Client: How does a nanobody grip a mostly helical surface where greasy side chains lie among charged groups and glutamines? It has to cover the hydrocarbon without stranding the polar atoms. My target is a tail assembly chaperone from Microbacteriaceae, possibly just one domain of it.

Target: MATPKTKSEDPGYDFDNWTEDDETKAILAAVPDVRFIIVERRFVGRLTDGTIIEVPLALSLDEVDELQADYSTPVDQFKAILKKLGGEESAKDFSSRDMVEAAILAEKYFRTLQRVQQAAFPE

Starting nanobody: QVQLVESGGGLVQPGGSLRLSCAASRSLDDLFSMGWYRQAPGKERESVASHPFFLRPKYADSVKGRFTISRDNAKNTVYLQMNSLKPEDTAVYYCTTWSFADFGSSWGQGTQVTVSS

Backbone model:
Amino acid sequence: MATPKTKSEDPGYDFDNWTEDDETKAILAAVPDVRFIIVERRFVGRLTDGTIIEVPLALSLDEVDELQADYSTPVDQFKAILKKLGGEESAKDFSSRDMVEAAILAEKYFRTLQRVQQAAFPE
Amino acid sequence: QVQLVESGGGLVQPGGSLRLSCAASRSLDDLFSMGWYRQAPGKERESVASHPFFLRPKYADSVKGRFTISRDNAKNTVYLQMNSLKPEDTAVYYCTTWSFADFGSSWGQGTQVTVSS
Repeated sequence: MATPKTKSEDPGYDFDNWTEDDETKAILAAVPDVRFIIVERRFVGRLTDGTIIEVPLALSLDEVDELQADYSTPVDQFKAILKKLGGEESAKDFSSRDMVEAAILAEKYFRTLQRVQQAAFPE
Repeated sequence: QVQLVESGGGLVQPGGSLRLSCAASRSLDDLFSMGWYRQAPGKERESVASHPFFLRPKYADSVKGRFTISRDNAKNTVYLQMNSLKPEDTAVYYCTTWSFADFGSSWGQGTQVTVSS
């Protein structure tokens, strides 16, 4: 007695042999590879597609006050900085990217700012 | 999820002082900002003080000159020093943080401050 078989035209997916170890490795591999360097007083980020975003590490007190007054999240603050540097197009390009990629770049930038401040005023 | 524990609330007479503490479950260096909000009965929650990561502290106009936010990185703790307390400062005070690890805000349970004769 033969059991009827329903066939999918969906090639290549292997749901039956997927393990928790496979899932863990795949999740880690899905994290965007965002790198940065510091050149003089500029944060130079590289996104996964090779796009270079350069942002100054020297912000005036007025710029800092404006960011704090107008934006509550670090991603929005980073977008505002990019808009100031490269206009609406730069901000829209950044905001159209993968949310995790954008968050990683913003986090690395603000953490770098913190480390510069901590090095200048160690406690 | 970052855990926050407030302490230091209580009953105090007008003109008195209290120091609130907020202990974080991870290094303050891993947090983008920390701050204090308060909510009095029947009123909306309002920001009291904030300590953004790379910026100077900001204060609500109603508390400027009387309240001071500070941090102790070694203890993963943020403080709110409240001086010259007034009955209008009576509220539940909440510590809050924003972190990239949680991609969002975390809040403590609140600590009651009561300023009364």

Consultant: Every structure and effect we discuss is a computed prediction about the interface, with nothing measured. Numbering runs sequentially along each chain, without an antibody scheme. Mutations are always in the nanobody, and each mutant is compared with the parent sequence, the best design up to that point.

Client: What about D30Y/F53L? D30 in CDR1 forms a salt bridge with the target's R111, and F53 in CDR2 lies against its F110 and Q114.

Consultant: The pair is predicted to impair binding, so the parent stays. No reliable binding arrangement emerges. Losing the charge or the ring could be responsible.

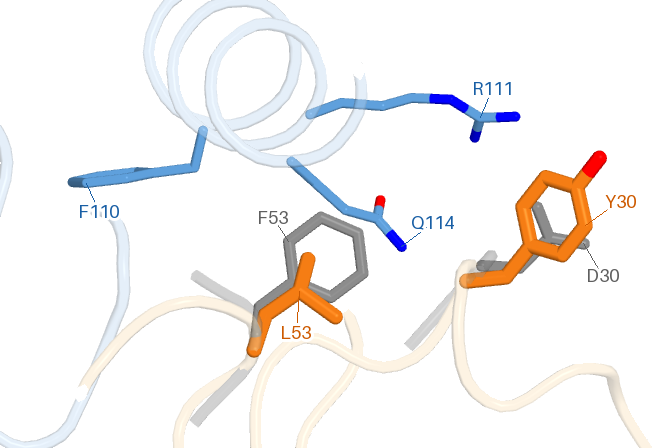
D30Y/F53L near target F110, R111 and Q114, with old side chains in gray, new ones in orange and target residues in blue. These views use one predicted model apiece and draw its polar contacts as dashes; the text follows the consensus of the predictions, so the two can differ.

Client: And F54Y? That CDR2 ring rests against the target's V64, F110 and L113.

Consultant: A predicted gain, and this becomes the parent sequence. Y54 contacts target P74, Q77 and F110, hydrogen-bonds to Q77, and bonds through its backbone to Q117, although the neighboring F53 loses most of its contact. Tyrosine probably suits this spot because it keeps the ring while offering a hydroxyl to a polar neighbor.

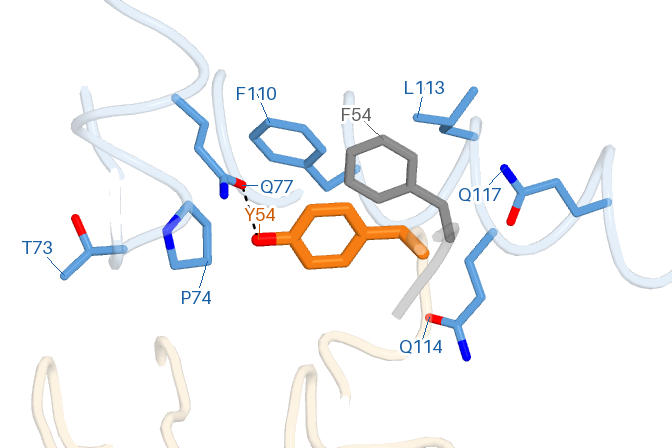
F54Y among target P74, Q77, F110 and Q117.

Client: What of D29E/F32I/Y54R? In CDR1, D29's backbone bonds to target R111, and F32 touches target E107, F110 and R111. Y54 has the contacts you just described.

Consultant: This is expected to reduce affinity sharply, and the complex cannot be modelled with confidence. Removing two aromatic rings from around the target's F110 is a plausible cause, though no mutation is isolated.

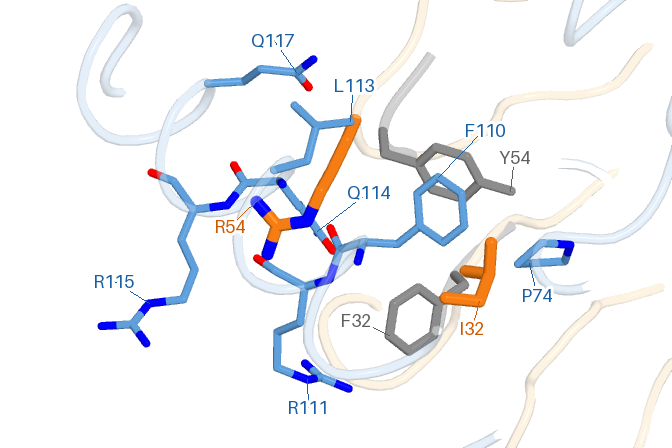
Y54R and F32I overlaid on the parent pose, near target P74, F110 and R111.

Client: How does R56P fare? R56 in CDR2 pairs with target D65, and its backbone bonds to target Q68.

Consultant: Predicted binding is essentially unchanged, and the parent stands. Proline keeps the backbone bond and meets the target's V64, which may offset the lost salt bridge.

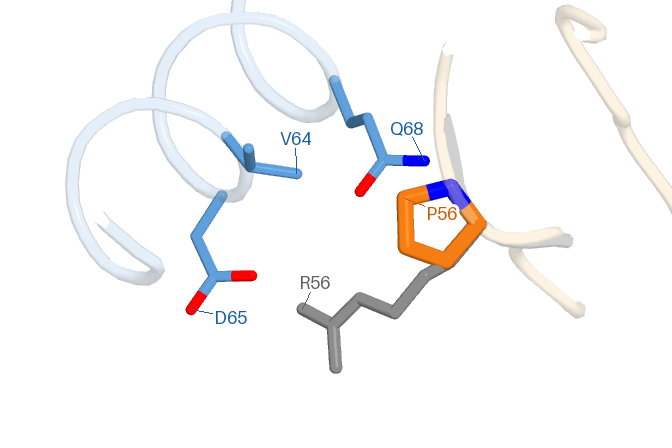
R56P beside target V64, D65 and Q68.

Client: Consider F32Y/F53Y/R56F. F32 lies against target E107, F110 and R111, F53 only grazes target Q114 and Q117, and R56 holds D65 and Q68.

Consultant: Expected affinity stays about level, so these are not kept. On the target, Y32 touches P74 and F110 and hydrogen-bonds to Q77, Y53 covers F110, R111 and Q114, and F56 reaches L61. The new contacts may simply balance the lost ones.

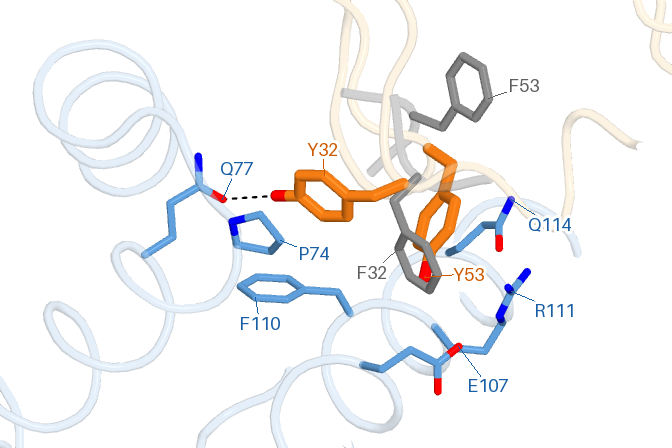
F32Y and F53Y with target P74, Q77, F110, R111 and Q114.

Client: And Y54P/R56G? Y54 sits against target P74, Q77 and F110, and R56 has its bridge to D65.

Consultant: A large predicted loss, with no dependable placement on the target. Since R56 is replaceable in this parent, I suspect proline at 54, which gives up both ring and hydroxyl. Glycine could also loosen the loop.

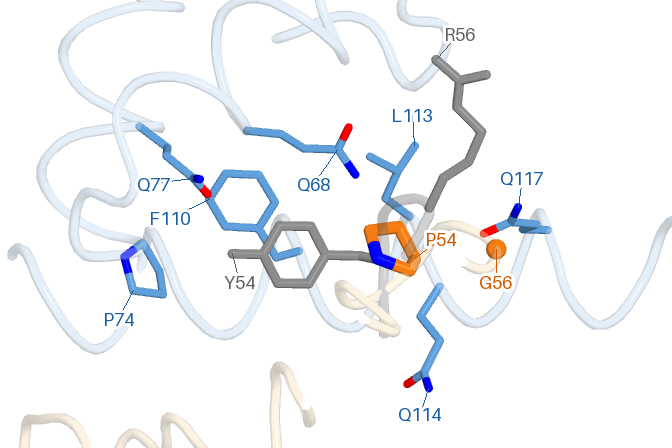
Y54P/R56G near target Q68, P74, Q77 and F110.

Client: What happens with P52Q/R56A/F100S? P52 in CDR2 brushes target Q68, R56 pairs with D65, and F100 in CDR3 spans target P74, V75, A103, A106 and E107.

Consultant: Together they are predicted to weaken binding, and the docking becomes uncertain. Serine seems too small and polar for that largely nonpolar patch, but the other mutations may contribute.

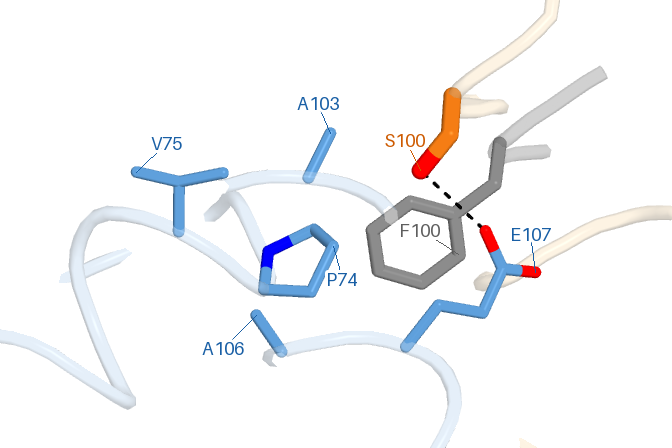
F100S against target P74, V75, A103, A106 and E107.

Client: Take Y54M/L55H/F100Y. Y54 bonds to target Q77 and Q117, L55 in CDR2 leans on target V64 and Q68, and F100 covers the patch around target A103.

Consultant: Binding is predicted to weaken greatly. Without a trustworthy complex I can only infer why: methionine lacks the ring at 54, and the other mutations bring polar groups toward hydrocarbon.

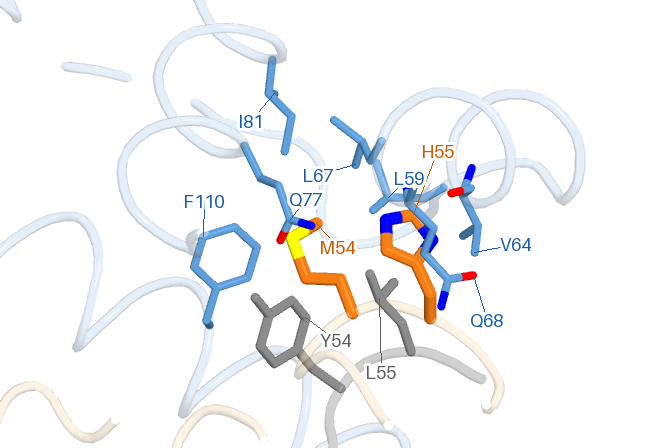
Y54M and L55H overlaid on the parent pose, near target V64, Q68, Q77 and F110.

Client: What about F53W/L55G? F53 is just within reach of target Q114 and Q117, while L55 touches target V64 and Q68.

Consultant: This is expected to enhance affinity greatly, and it is the new parent sequence. The nanobody shifts, W53 spreads over target E107, F110, R111 and Q114, and G55's backbone bonds to Q117. D30 regains its salt bridge with target R111. The broad indole probably covers more of that helix while glycine gives the loop room to settle, but their contributions cannot be separated.

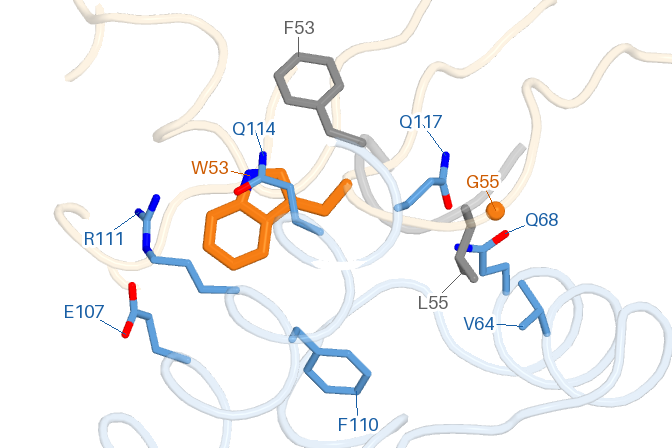
F53W/L55G with target V64, Q68, E107, F110, R111, Q114 and Q117.

Client: And R56N alone? R56 still forms its salt bridge with target D65.

Consultant: It is predicted to impair binding severely, leaving no convincing arrangement. Asparagine is short and uncharged, yet proline is tolerated here in the earlier parent. Perhaps the shifted pose depends more on the bridge; the contacts do not settle it.

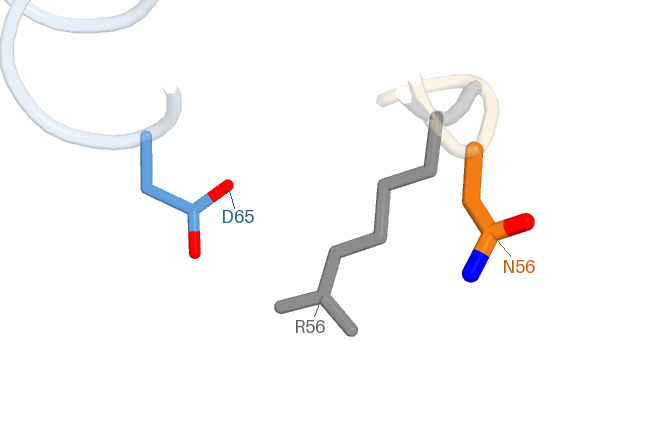
R56N beside target D65.

Client: How about Y54R by itself? Y54 now nestles among target V64, Q68, F110 and L113, with a hydrogen bond to Q77 and a backbone bond to Q68.

Consultant: The predicted loss is large, and the binding mode is unresolved. This time position 54 is isolated. A flexible, charged chain is probably a poor substitute for a ring in such greasy surroundings.

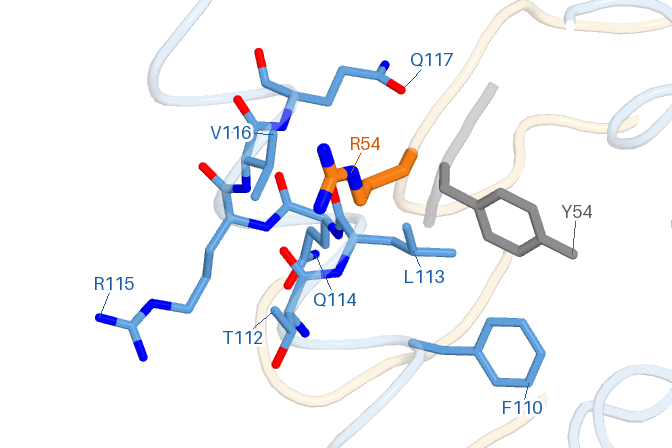
Y54R overlaid on the parent pose, near target F110, L113, Q114 and Q117.

Client: Then F32T/P52D/Y54H? F32 touches target P74, Q77 and F110, P52 meets target Q68, and Y54 occupies that same hollow.

Consultant: Affinity is expected to fall steeply, and no credible complex forms in the model. All three mutations add polarity, which likely suits the nonpolar center badly.

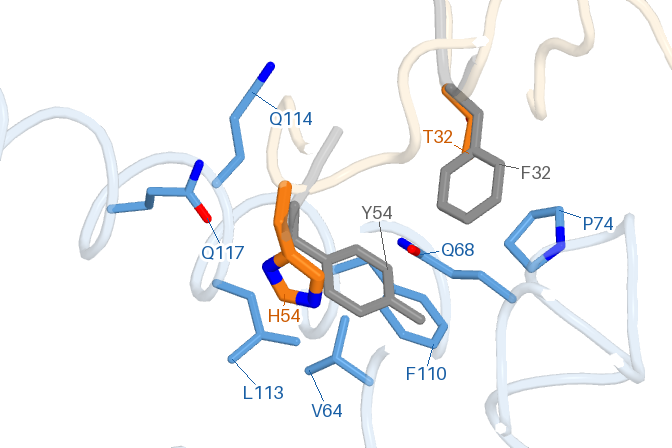
Y54H and F32T overlaid on the parent pose, near target V64, P74, F110 and L113.

Client: What does F32I/G55L/R56I do? F32 rests on target P74, Q77 and F110, G55's backbone bonds to Q117, and R56 pairs with D65.

Consultant: It is predicted to weaken binding substantially. I32 still touches target P74 and F110, but L55 trades the bond to Q117 for simple contact, and I56 hardly reaches target L61. W53 leaves R111 and Y54 loses its bond to Q68, suggesting a displaced CDR2.

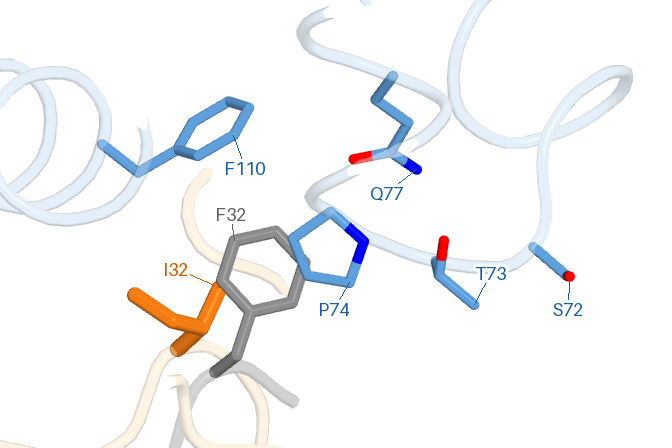
F32I beside target T73, P74, Q77 and F110.

Client: And S33T/P52I/F103L? S33 in CDR1 has no lasting target contact, P52 touches target Q68, and F103 in CDR3 lies on target V75, M99 and A103.

Consultant: These are predicted to improve binding, and all three enter the parent sequence. T33 stays off the target, I52 keeps Q68, and L103 retains only M99. The nanobody's K58 gains contact with target Q68, and its F100 with target A103. Other contacts disappear, so the gain has no clear explanation.

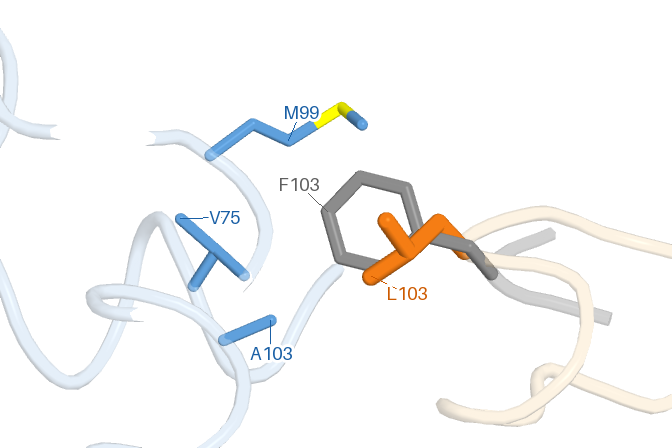
F103L near target V75, M99 and A103.

Client: What about T33S/G55L/R56P? T33 makes no stable contact, G55 bonds to target Q117, and R56 bridges to target D65.

Consultant: A heavy predicted loss. S33 remains clear of the target, L55 rests against its V64 and Q68, and P56 makes a backbone bond to Q68. The Q117 bond and the salt bridge vanish, and Y54 loses V64 and its own bond to Q68. Leucine may be crowding tyrosine out.

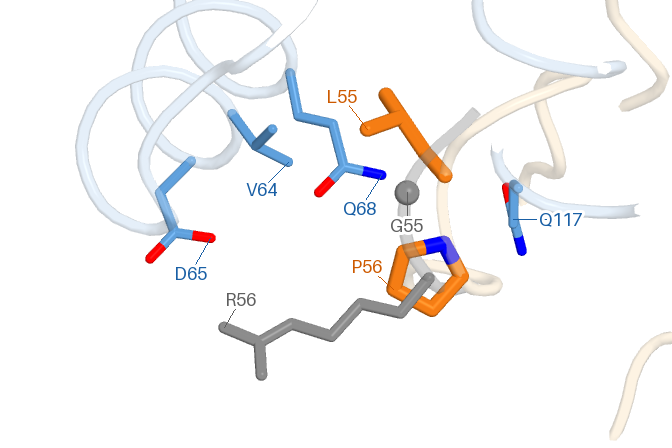
G55L and R56P with target V64, D65, Q68 and Q117.

Client: And F32W? F32 sits against target P74 and F110.

Consultant: Expect a much lower affinity. W32 touches target T73, P74 and Q77 but leaves F110, while W53 loses target E107 and R111. The larger ring probably disturbs its aromatic neighbors.

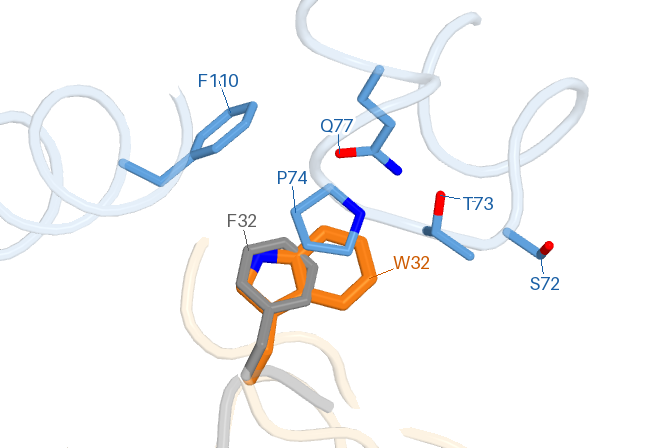
F32W near target T73, P74, Q77 and F110.

Client: Which design comes out best?

Consultant: The one carrying S33T/P52I/F53W/F54Y/L55G/F103L. Its interface is modelled confidently, and it is predicted to bind far better than the starting nanobody.

Its sequence: QVQLVESGGGLVQPGGSLRLSCAASRSLDDLFTMGWYRQAPGKERESVASHIWYGRPKYADSVKGRFTISRDNAKNTVYLQMNSLKPEDTAVYYCTTWSFADLGSSWGQGTQVTVSS

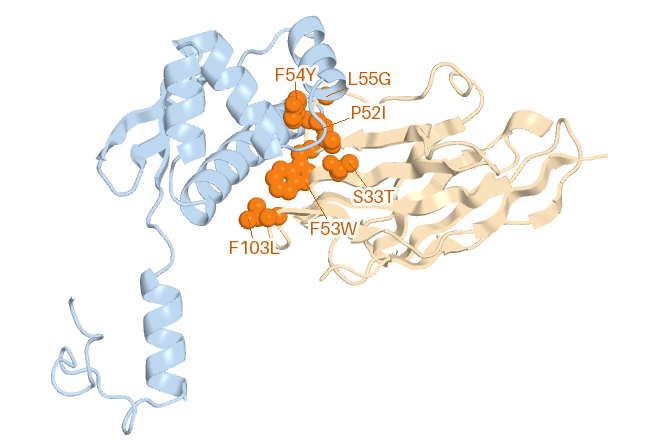
The whole final complex, with the target pale blue, the nanobody pale orange and side chains that differ from the start as orange spheres.

Client: So what does this target want?

Consultant: The predictions favor aromatic rings gathered around the target's F110: phenylalanine at nanobody position 32, tryptophan at 53, and tyrosine at 54, which also bonds to target Q77. They favor glycine at 55 alongside W53, its backbone meeting target Q117. In CDR3, W98 and F100 cover target P74, with F100 extending over the nearby alanines, and leucine suffices at 103 against target M99. Around that core, the favored design pairs D30 with target R111, and R56 and K58 with target D65.

The predictions argue against arginine at 54, tryptophan at 32 and, in the shifted pose, asparagine at 56. Other replacements of Y54, polar substitutes for F100 and restoring leucine at 55 also look unfavorable, though that evidence comes only from combined mutations.